# Designing a helical minibinder for an arginine-rich, aromatic surface

## The chemical problem

The target is an alpha/beta hydrolase from Streptomycetaceae, a member of a large enzyme family that shares a common fold.

Target sequence: MSSRRPRPFTLRPARRAAPAPAPDALTTIDLDEDGWLVSAATGRPVRPDRLARYLADRLNPPSWATDVIVYVHGWRTSPASAARGAQRLLTLMDRQRAARTALYPRLSGRYAPWTVVVRWPSSSKLTKGGYEEVRERAHAMSAAGTGYAPHVLGHLLGYLHAERGDPADRTLRNRNGQYLHLVGHSFGGRFLCEAVTWAADAAKGDTLGWSTATHPSRPFTVDSLTVFQMAAPTAAFDSLFARLRPGPHGHTSPVGGPLVFTHSRHDRATGFWHLLGEGRSGIGHSGMRLSRAGDALAPNDVWTTRLLRADTPYPHQSLDHAFVNIDASWRYRSTRINPVGAHSDFYHPESAHLLLSLAEHSRPELP

The binder is a 68-residue helical minibinder.

Starting design: SEEEEFDRQLEQLYRAMSRVERELQAALENGRLTPAERERVIEELERRFKRLERQWKAVGRQAERRAQ

The site asks for two kinds of chemistry at once. Its loops present positive charge, notably Arg268 and Arg336, beside His266 and Pro339. Its helices present a greasy patch: Phe272, Trp273, Leu275 and Leu276. A binder must answer the charge without leaving the greasy patch uncovered.

The starting design lays two helices here. In helix 1, Glu3 and Glu21 form salt bridges with the target's Arg336 and Arg268, while Leu24 and Leu28 cover the greasy patch. In helix 2, Phe49 and Trp56 supply large aromatic surfaces.

Everything below, structures and binding effects alike, is computed from models, not measured. Each mutant is built on the reference, the best design so far, and replaces it only when predicted to bind better.

## Met17Glu + Lys57Ala + Ala63Trp

Met17Glu + Lys57Ala + Ala63Trp likely makes a much looser binder than the reference, by prediction. In the reference, Met17 packs against the target's Arg268, Lys57 against Pro339 and Ala63 against Arg336. The mutant has no reliable modelled placement, so its new contacts cannot be read. Tryptophan is far bulkier than alanine and may not fit at 63, but the three mutations are not separated.

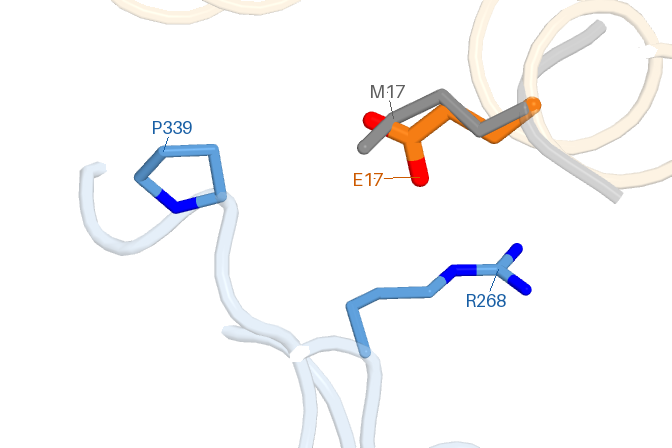
Close-up of Met17Glu laid onto the earlier design's pose, with the old side chain gray, the new one orange, and the target's Arg268 and Pro339 blue. The close-ups each come from a single predicted structure, whose polar contacts are dashed; a bond that most other predictions lack is treated as absent in the text.

## Glu21Gln + Lys57Trp

Consider Glu21Gln + Lys57Trp, which is predicted to worsen binding severely. Glu21, in helix 1, has a salt bridge with the target's Arg268, and its side chain hydrogen-bonds to the backbone of Phe272. Lys57 packs on Pro339. Glutamine is similar in size to glutamate but uncharged, so losing the charge opposite Arg268 is a plausible cause. The model gives no dependable pose to confirm it, and Lys57Trp may contribute.

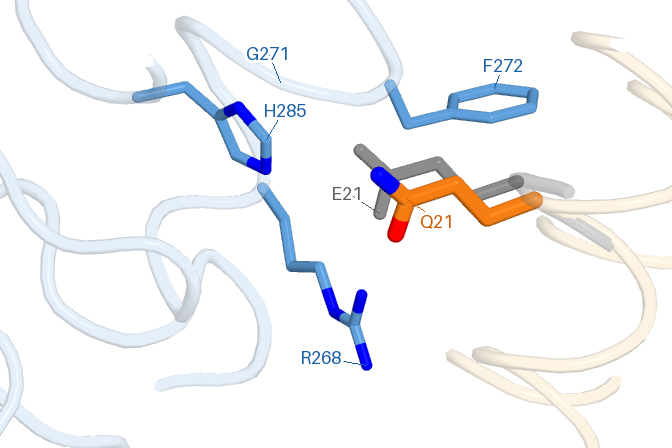
Close-up of Glu21Gln laid onto the earlier design's pose, with the target's Arg268, Gly271, Phe272 and His285.

## Phe49Val + Lys50Trp + Ala67Glu

Predicted affinity for the target following Phe49Val + Lys50Trp + Ala67Glu, with the reference as the comparison, decreases greatly. Phe49, in helix 2, packs on the target's Arg268, Phe272 and Trp273; its neighbor Lys50 also packs on Trp273. Ala67 makes no steady contact. Valine offers much less surface than phenylalanine, which may uncover part of the patch. With no trustworthy pose, the share of each mutation stays unknown.

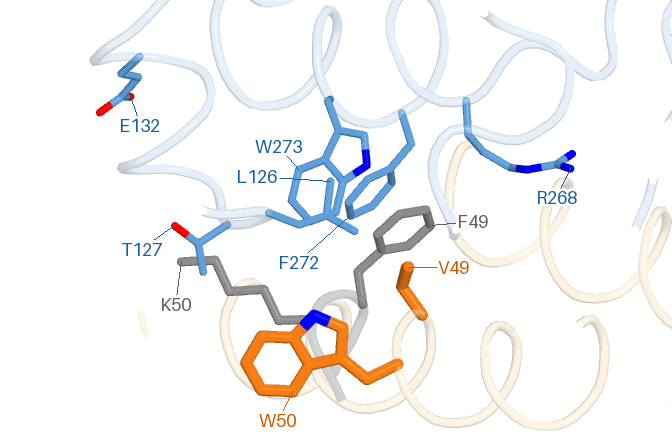
Close-up of Phe49Val and Lys50Trp, with the target's Leu126, Thr127, Glu132, Arg268, Phe272 and Trp273.

## Tyr14Ser + Glu21Gln + Trp56Phe

The predicted verdict on Tyr14Ser + Glu21Gln + Trp56Phe is strongly reduced binding. Tyr14 hydrogen-bonds to the target's His266 and packs on Arg268, which Glu21 also engages. Trp56, in helix 2, packs on Phe9, Ser334 and Pro339, and its side chain hydrogen-bonds to the backbone of Thr335 and Arg336. Phenylalanine is smaller than tryptophan and cannot make those hydrogen bonds, a likely handicap. Still, three contact positions change together, and the modelled pose is unreliable.

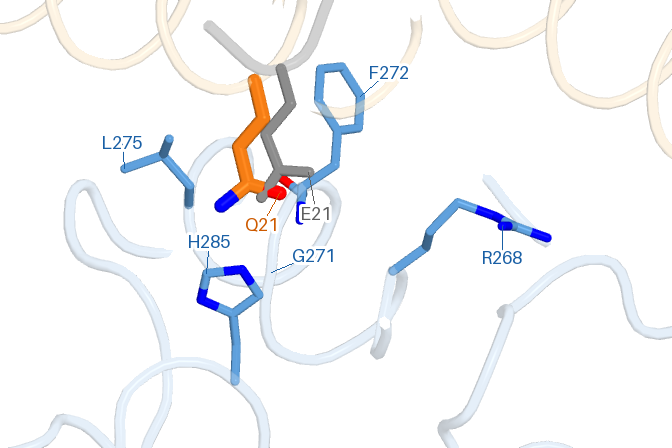
Close-up of Glu21Gln, with the target's Arg268, Gly271, Phe272, Leu275 and His285.

## Glu3Arg + Glu21Ser

The Glu3Arg + Glu21Ser substitution is predicted to reduce affinity for the target greatly. Glu3, near the start of helix 1, pairs with the target's Arg336, and Glu21 pairs with Arg268. Arginine at 3 would put like charge near Arg336, and serine at 21 removes a negative charge, so lost charge pairing is a reasonable inference. The model does not settle on a placement, and neither mutation is isolated.

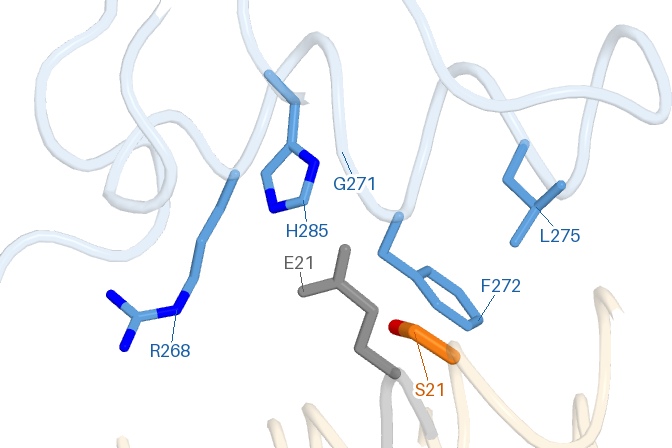
Close-up of Glu21Ser, with the target's Arg268, Gly271, Phe272, Leu275 and His285.

## Glu3Ile + Glu46Asp + Arg61Met

Glu3Ile + Glu46Asp + Arg61Met likely makes a much looser binder than the reference, by prediction. Glu3 again gives up its salt bridge with the target's Arg336, since isoleucine carries no charge. Glu46, in helix 2, packs on Trp273 and Leu276, and aspartate is shorter. Arg61 only grazes Ile337. The lost charge at 3 is a candidate cause, but no confident structure supports choosing among the three.

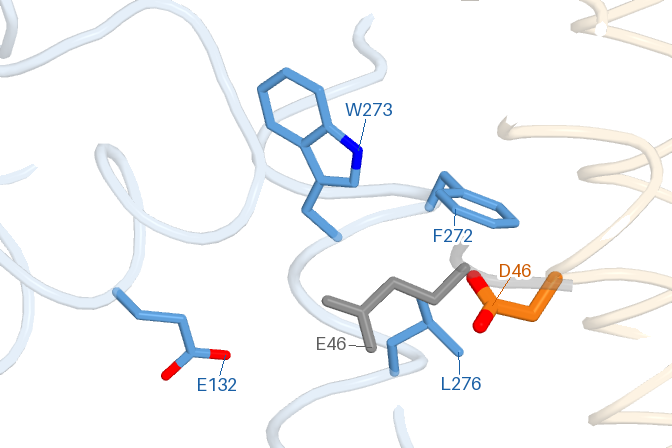
Close-up of Glu46Asp, with the target's Glu132, Phe272, Trp273 and Leu276.

## Glu46Lys

Consider Glu46Lys, which is predicted to improve binding. Lys46 keeps the packing that Glu46 has on the target's Trp273 and Leu276, and it adds a salt bridge with Glu132. Reversing the charge probably helps because the nearby target residue is acidic. This mutation stands alone, so the predicted gain belongs to it. The mutant becomes the reference.

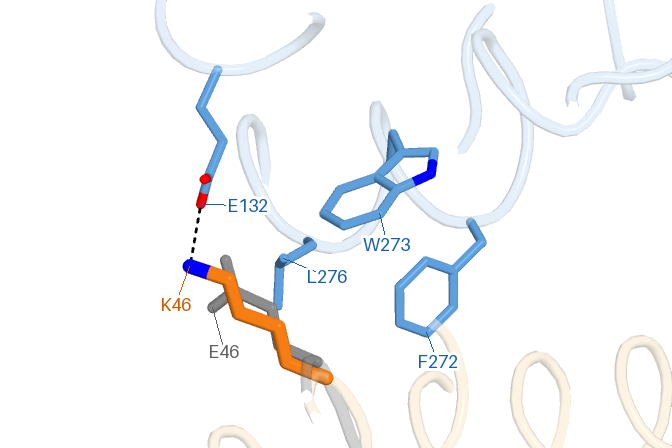
Close-up of Glu46Lys, with the target's Glu132, Phe272, Trp273 and Leu276.

## Leu10Ile + Glu21Val + Glu53Gln

Predicted affinity for the target following Leu10Ile + Glu21Val + Glu53Gln, with the reference as the comparison, decreases greatly. Leu10 packs on the target's Arg336. Glu21 holds Arg268 and the Phe272 backbone. Glu53, in helix 2, hydrogen-bonds to Trp273 and packs on Pro339. Valine can neither pair with Arg268 nor hydrogen-bond through its side chain, so position 21 is again a suspect. The pose is too uncertain to exclude the other two.

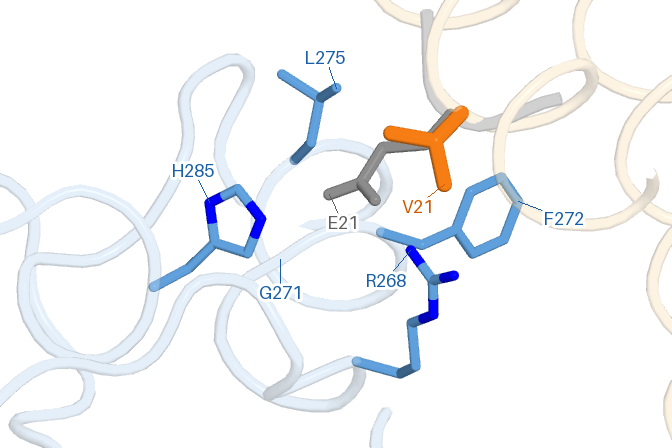
Close-up of Glu21Val laid onto the earlier design's pose, with the target's Arg268, Gly271, Phe272, Leu275 and His285.

## Leu45Met + Lys50Arg + Trp56Tyr

The predicted verdict on Leu45Met + Lys50Arg + Trp56Tyr is strongly reduced binding. Leu45 lightly brushes the target's Phe272, and Lys50 packs on Trp273. Trp56 packs on Ser334 and Pro339 and hydrogen-bonds to the loop backbone. Tyrosine can still hydrogen-bond but is smaller than tryptophan, so reduced packing is one possible reason. No new contacts can be read with confidence.

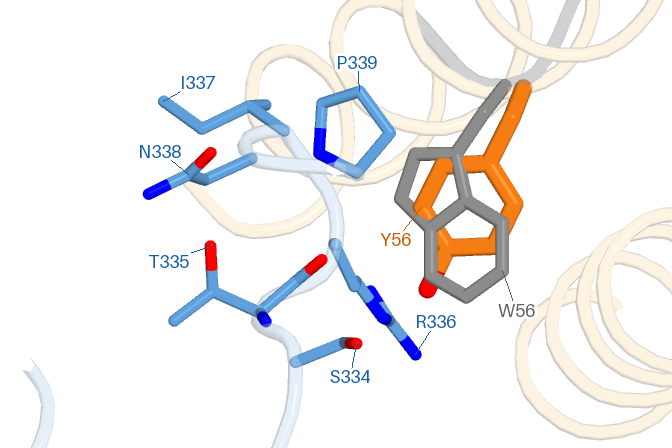
Close-up of Trp56Tyr laid onto the earlier design's pose, with the target's Ser334, Thr335, Arg336, Ile337, Asn338 and Pro339.

## Tyr14Glu + Val20Ala + Lys50Ile

The Tyr14Glu + Val20Ala + Lys50Ile substitution is predicted to enhance affinity for the target. Glu14 keeps the hydrogen bond to the target's His266 and gains a salt bridge with Arg268. Ile50 still packs on Trp273, as Lys50 did, while Ala20 makes only slight contact with Phe272, where Val20 packed. The new negative charge facing Arg268 may drive the gain, though the three arrive together. All three carry forward in the new reference.

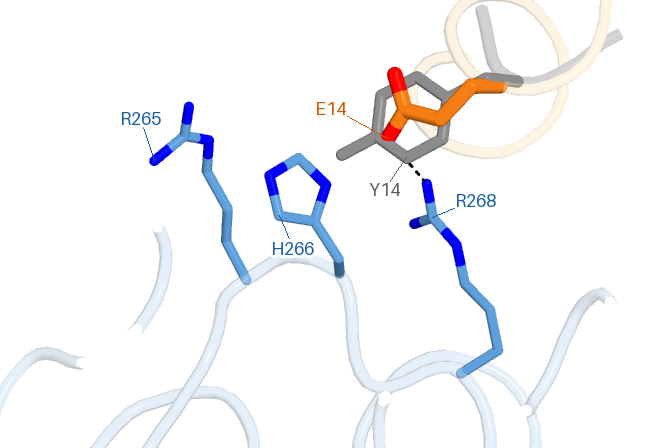
Close-up of Tyr14Glu, with the target's Arg265, His266 and Arg268.

## Ser18Asp

Ser18Asp likely makes the binder neither tighter nor looser than the reference, by prediction. Ser18, in helix 1, hydrogen-bonds to the target's Arg268; Asp18 forms a salt bridge with it instead. Meanwhile Glu14 loses its own salt bridge with Arg268 and pairs with Arg333. The acids may simply trade partners, leaving little net benefit. The reference keeps Ser18.

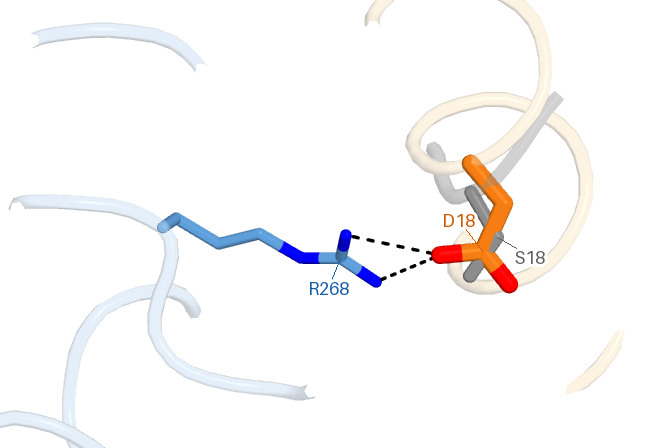
Close-up of Ser18Asp, with the target's Arg268.

## Glu14Asn + Ser18Asn + Trp56Ile

Consider Glu14Asn + Ser18Asn + Trp56Ile, which is predicted to worsen binding severely. Asn14 and Asn18 both hydrogen-bond to the target's Arg268, but the salt bridge from 14 and the hydrogen bond to His266 disappear. Ile56 only grazes Pro339, whereas Trp56 also packs on Ser334 and Ile337 and hydrogen-bonds to the loop backbone. Glu3 loses its salt bridge with Arg336 too. The smaller, nonpolar side chain at 56 is a likely contributor, not a proven sole cause.

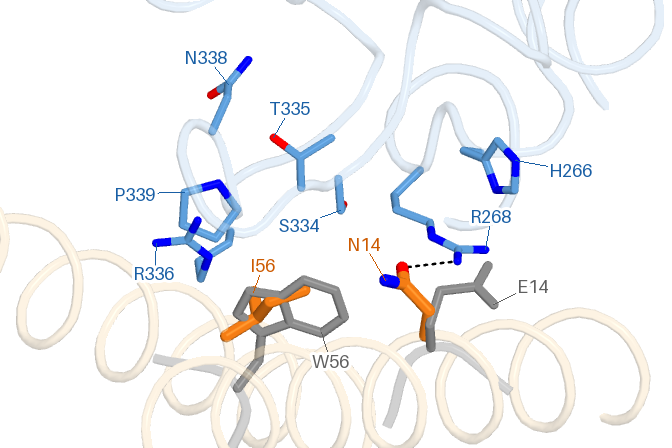
Close-up of Trp56Ile and Glu14Asn, with the target's His266, Arg268, Ser334, Thr335, Arg336, Asn338 and Pro339.

## Ser18Glu + Leu24Trp + Lys57Val

Predicted affinity for the target following Ser18Glu + Leu24Trp + Lys57Val, with the reference as the comparison, decreases greatly. Ser18 hydrogen-bonds to the target's Arg268, Leu24 packs among Phe272, Leu275 and Leu276, and Lys57 lies on Pro339. Tryptophan may be too bulky for the space leucine fills. The modelled placement is not dependable, so this remains a guess about one mutation of three.

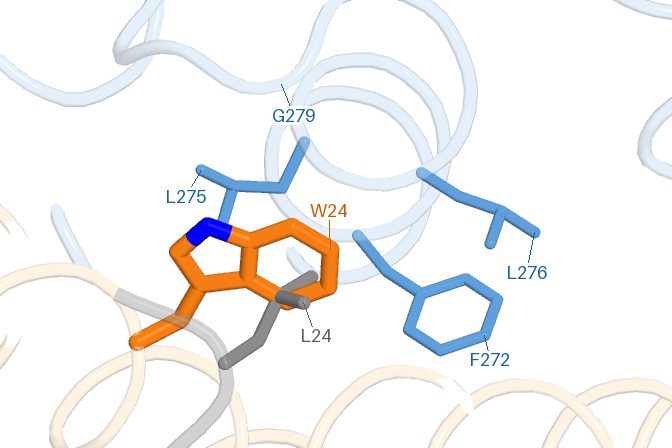
Close-up of Leu24Trp, with the target's Phe272, Leu275, Leu276 and Gly279.

## Leu10Phe + Glu64Ala

The predicted verdict on Leu10Phe + Glu64Ala is improved binding. Phe10 packs on the target's Arg336, as Leu10 did. Glu64 had only a faint contact with Ile337, and Ala64 has none; Ala63 also stops packing on Arg336. An aromatic ring can interact favorably with a positive charge, which may explain the gain, but the two mutations are not tested apart. Both enter the new reference.

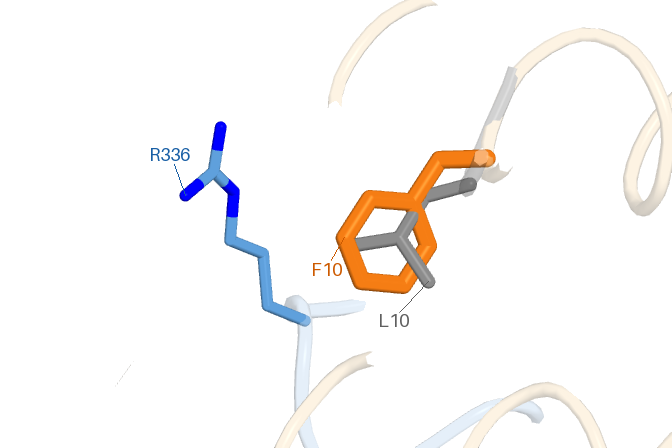
Close-up of Leu10Phe, with the target's Arg336.

## Ile42Thr + Lys46Val + Glu53Gln

The Ile42Thr + Lys46Val + Glu53Gln substitution is predicted to reduce affinity for the target, a plain loss. Thr42 touches the target's Leu276 as lightly as Ile42 did. Val46 packs on Phe272 as well as Leu276. Gln53 stays on Pro339 and hydrogen-bonds to its backbone, but loses both the hydrogen bond to Trp273 and the packing there. That loss may outweigh the new contacts, although the mutations are not separated.

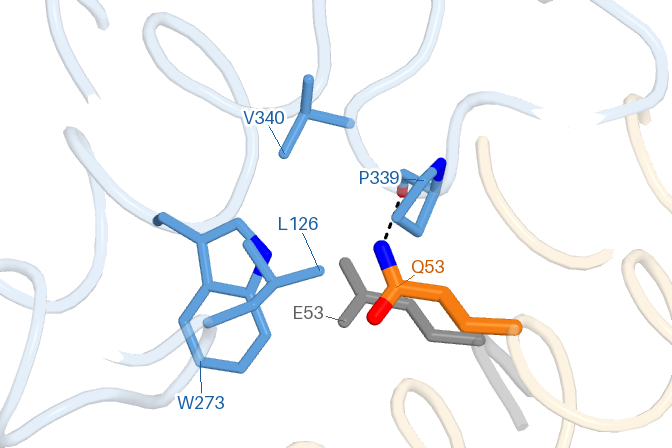
Close-up of Glu53Gln, with the target's Leu126, Trp273, Pro339 and Val340.

## Phe10Thr + Glu21Tyr + Leu28Lys

Phe10Thr + Glu21Tyr + Leu28Lys likely makes a much looser binder than the reference, by prediction. Phe10 packs on the target's Arg336, Glu21 pairs with Arg268 and hydrogen-bonds to His285, and Leu28 packs on Leu275 and Gly279. Tyrosine lacks glutamate's negative charge, a plausible loss beside Arg268. Without a reliable pose, the damage cannot be divided among the three.

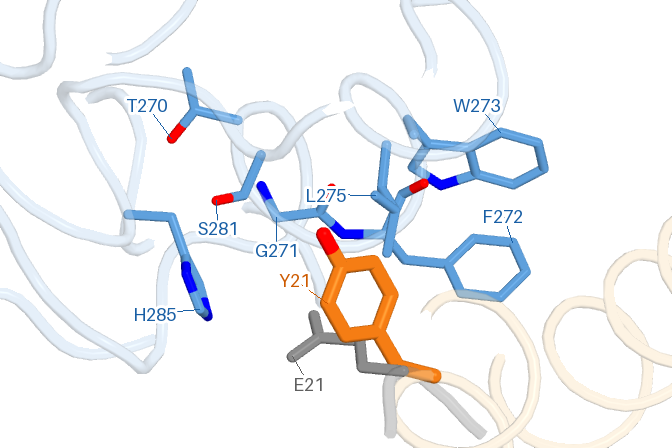
Close-up of Glu21Tyr laid onto the earlier design's pose, with the target's Thr270, Gly271, Phe272, Trp273, Leu275, Ser281 and His285.

## Lys57Arg

Consider Lys57Arg, which is predicted to leave binding about the same. Lys57, in helix 2, packs on the target's Pro339, and Arg57 does likewise. Both side chains are long and positively charged, which probably explains the tolerance. The reference stays as it was.

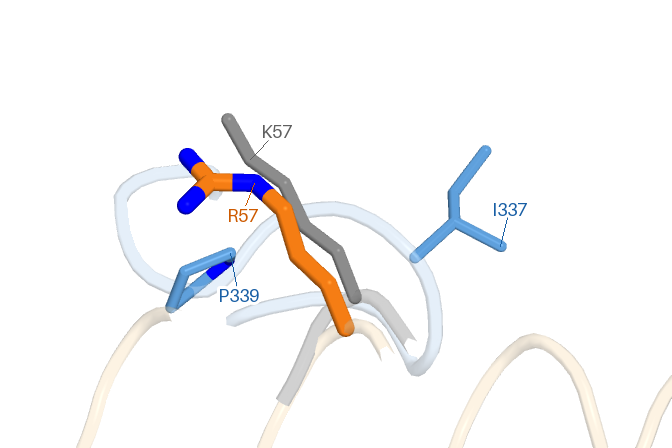
Close-up of Lys57Arg, with the target's Ile337 and Pro339.

## The best design

The best design is therefore the Leu10Phe + Glu64Ala mutant, which also carries Glu46Lys, Tyr14Glu, Val20Ala and Lys50Ile. It is predicted to bind far better than the starting design.

Final design: SEEEEFDRQFEQLERAMSRAERELQAALENGRLTPAERERVIEELKRRFIRLERQWKAVGRQAARRAQ

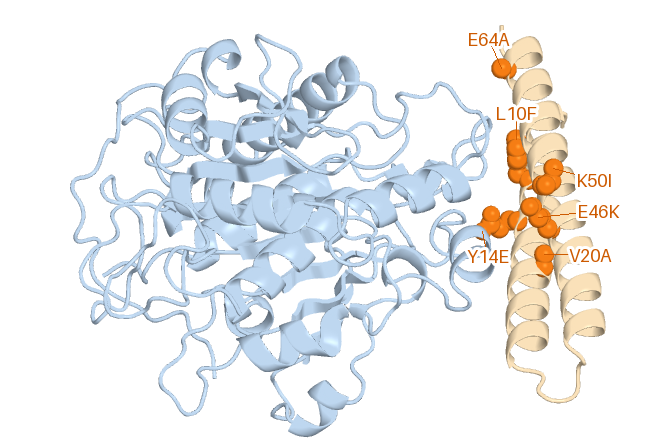
The whole final complex, with the target pale blue, the binder pale orange, and side chains that differ from the start shown as orange spheres.

## What this target wants from a binder

The predictions favor acids in helix 1 facing the target's arginines. Glu21 is the most consistent case: glutamine, serine, valine and tyrosine all appear there in much weaker mutants, though never alone. Glu3 and Glu14 fit the same pattern, also without isolated tests. At 18, serine and aspartate are predicted to be equivalent, so extra acid is not automatically useful.

Over Arg336, phenylalanine at 10 looks favorable, while isoleucine and threonine appear only in losing combinations. For the greasy patch, the predictions favor keeping Leu24, Leu28 and Phe49. Isoleucine at 50 belongs to a winning combination; tryptophan and arginine there belong to losing ones.

In helix 2, Trp56 deserves protection, since phenylalanine, tyrosine and isoleucine all accompany large predicted losses. Glu53 is also best kept. Lysine at 46 has the clearest support, because it was tested alone. At 57, arginine can replace lysine, whereas alanine, tryptophan and valine occur only in failing groups.

The main things to avoid are removing acids beside Arg268 and Arg336, shrinking the large aromatics, and changing several contact residues at once, which also hides the cause.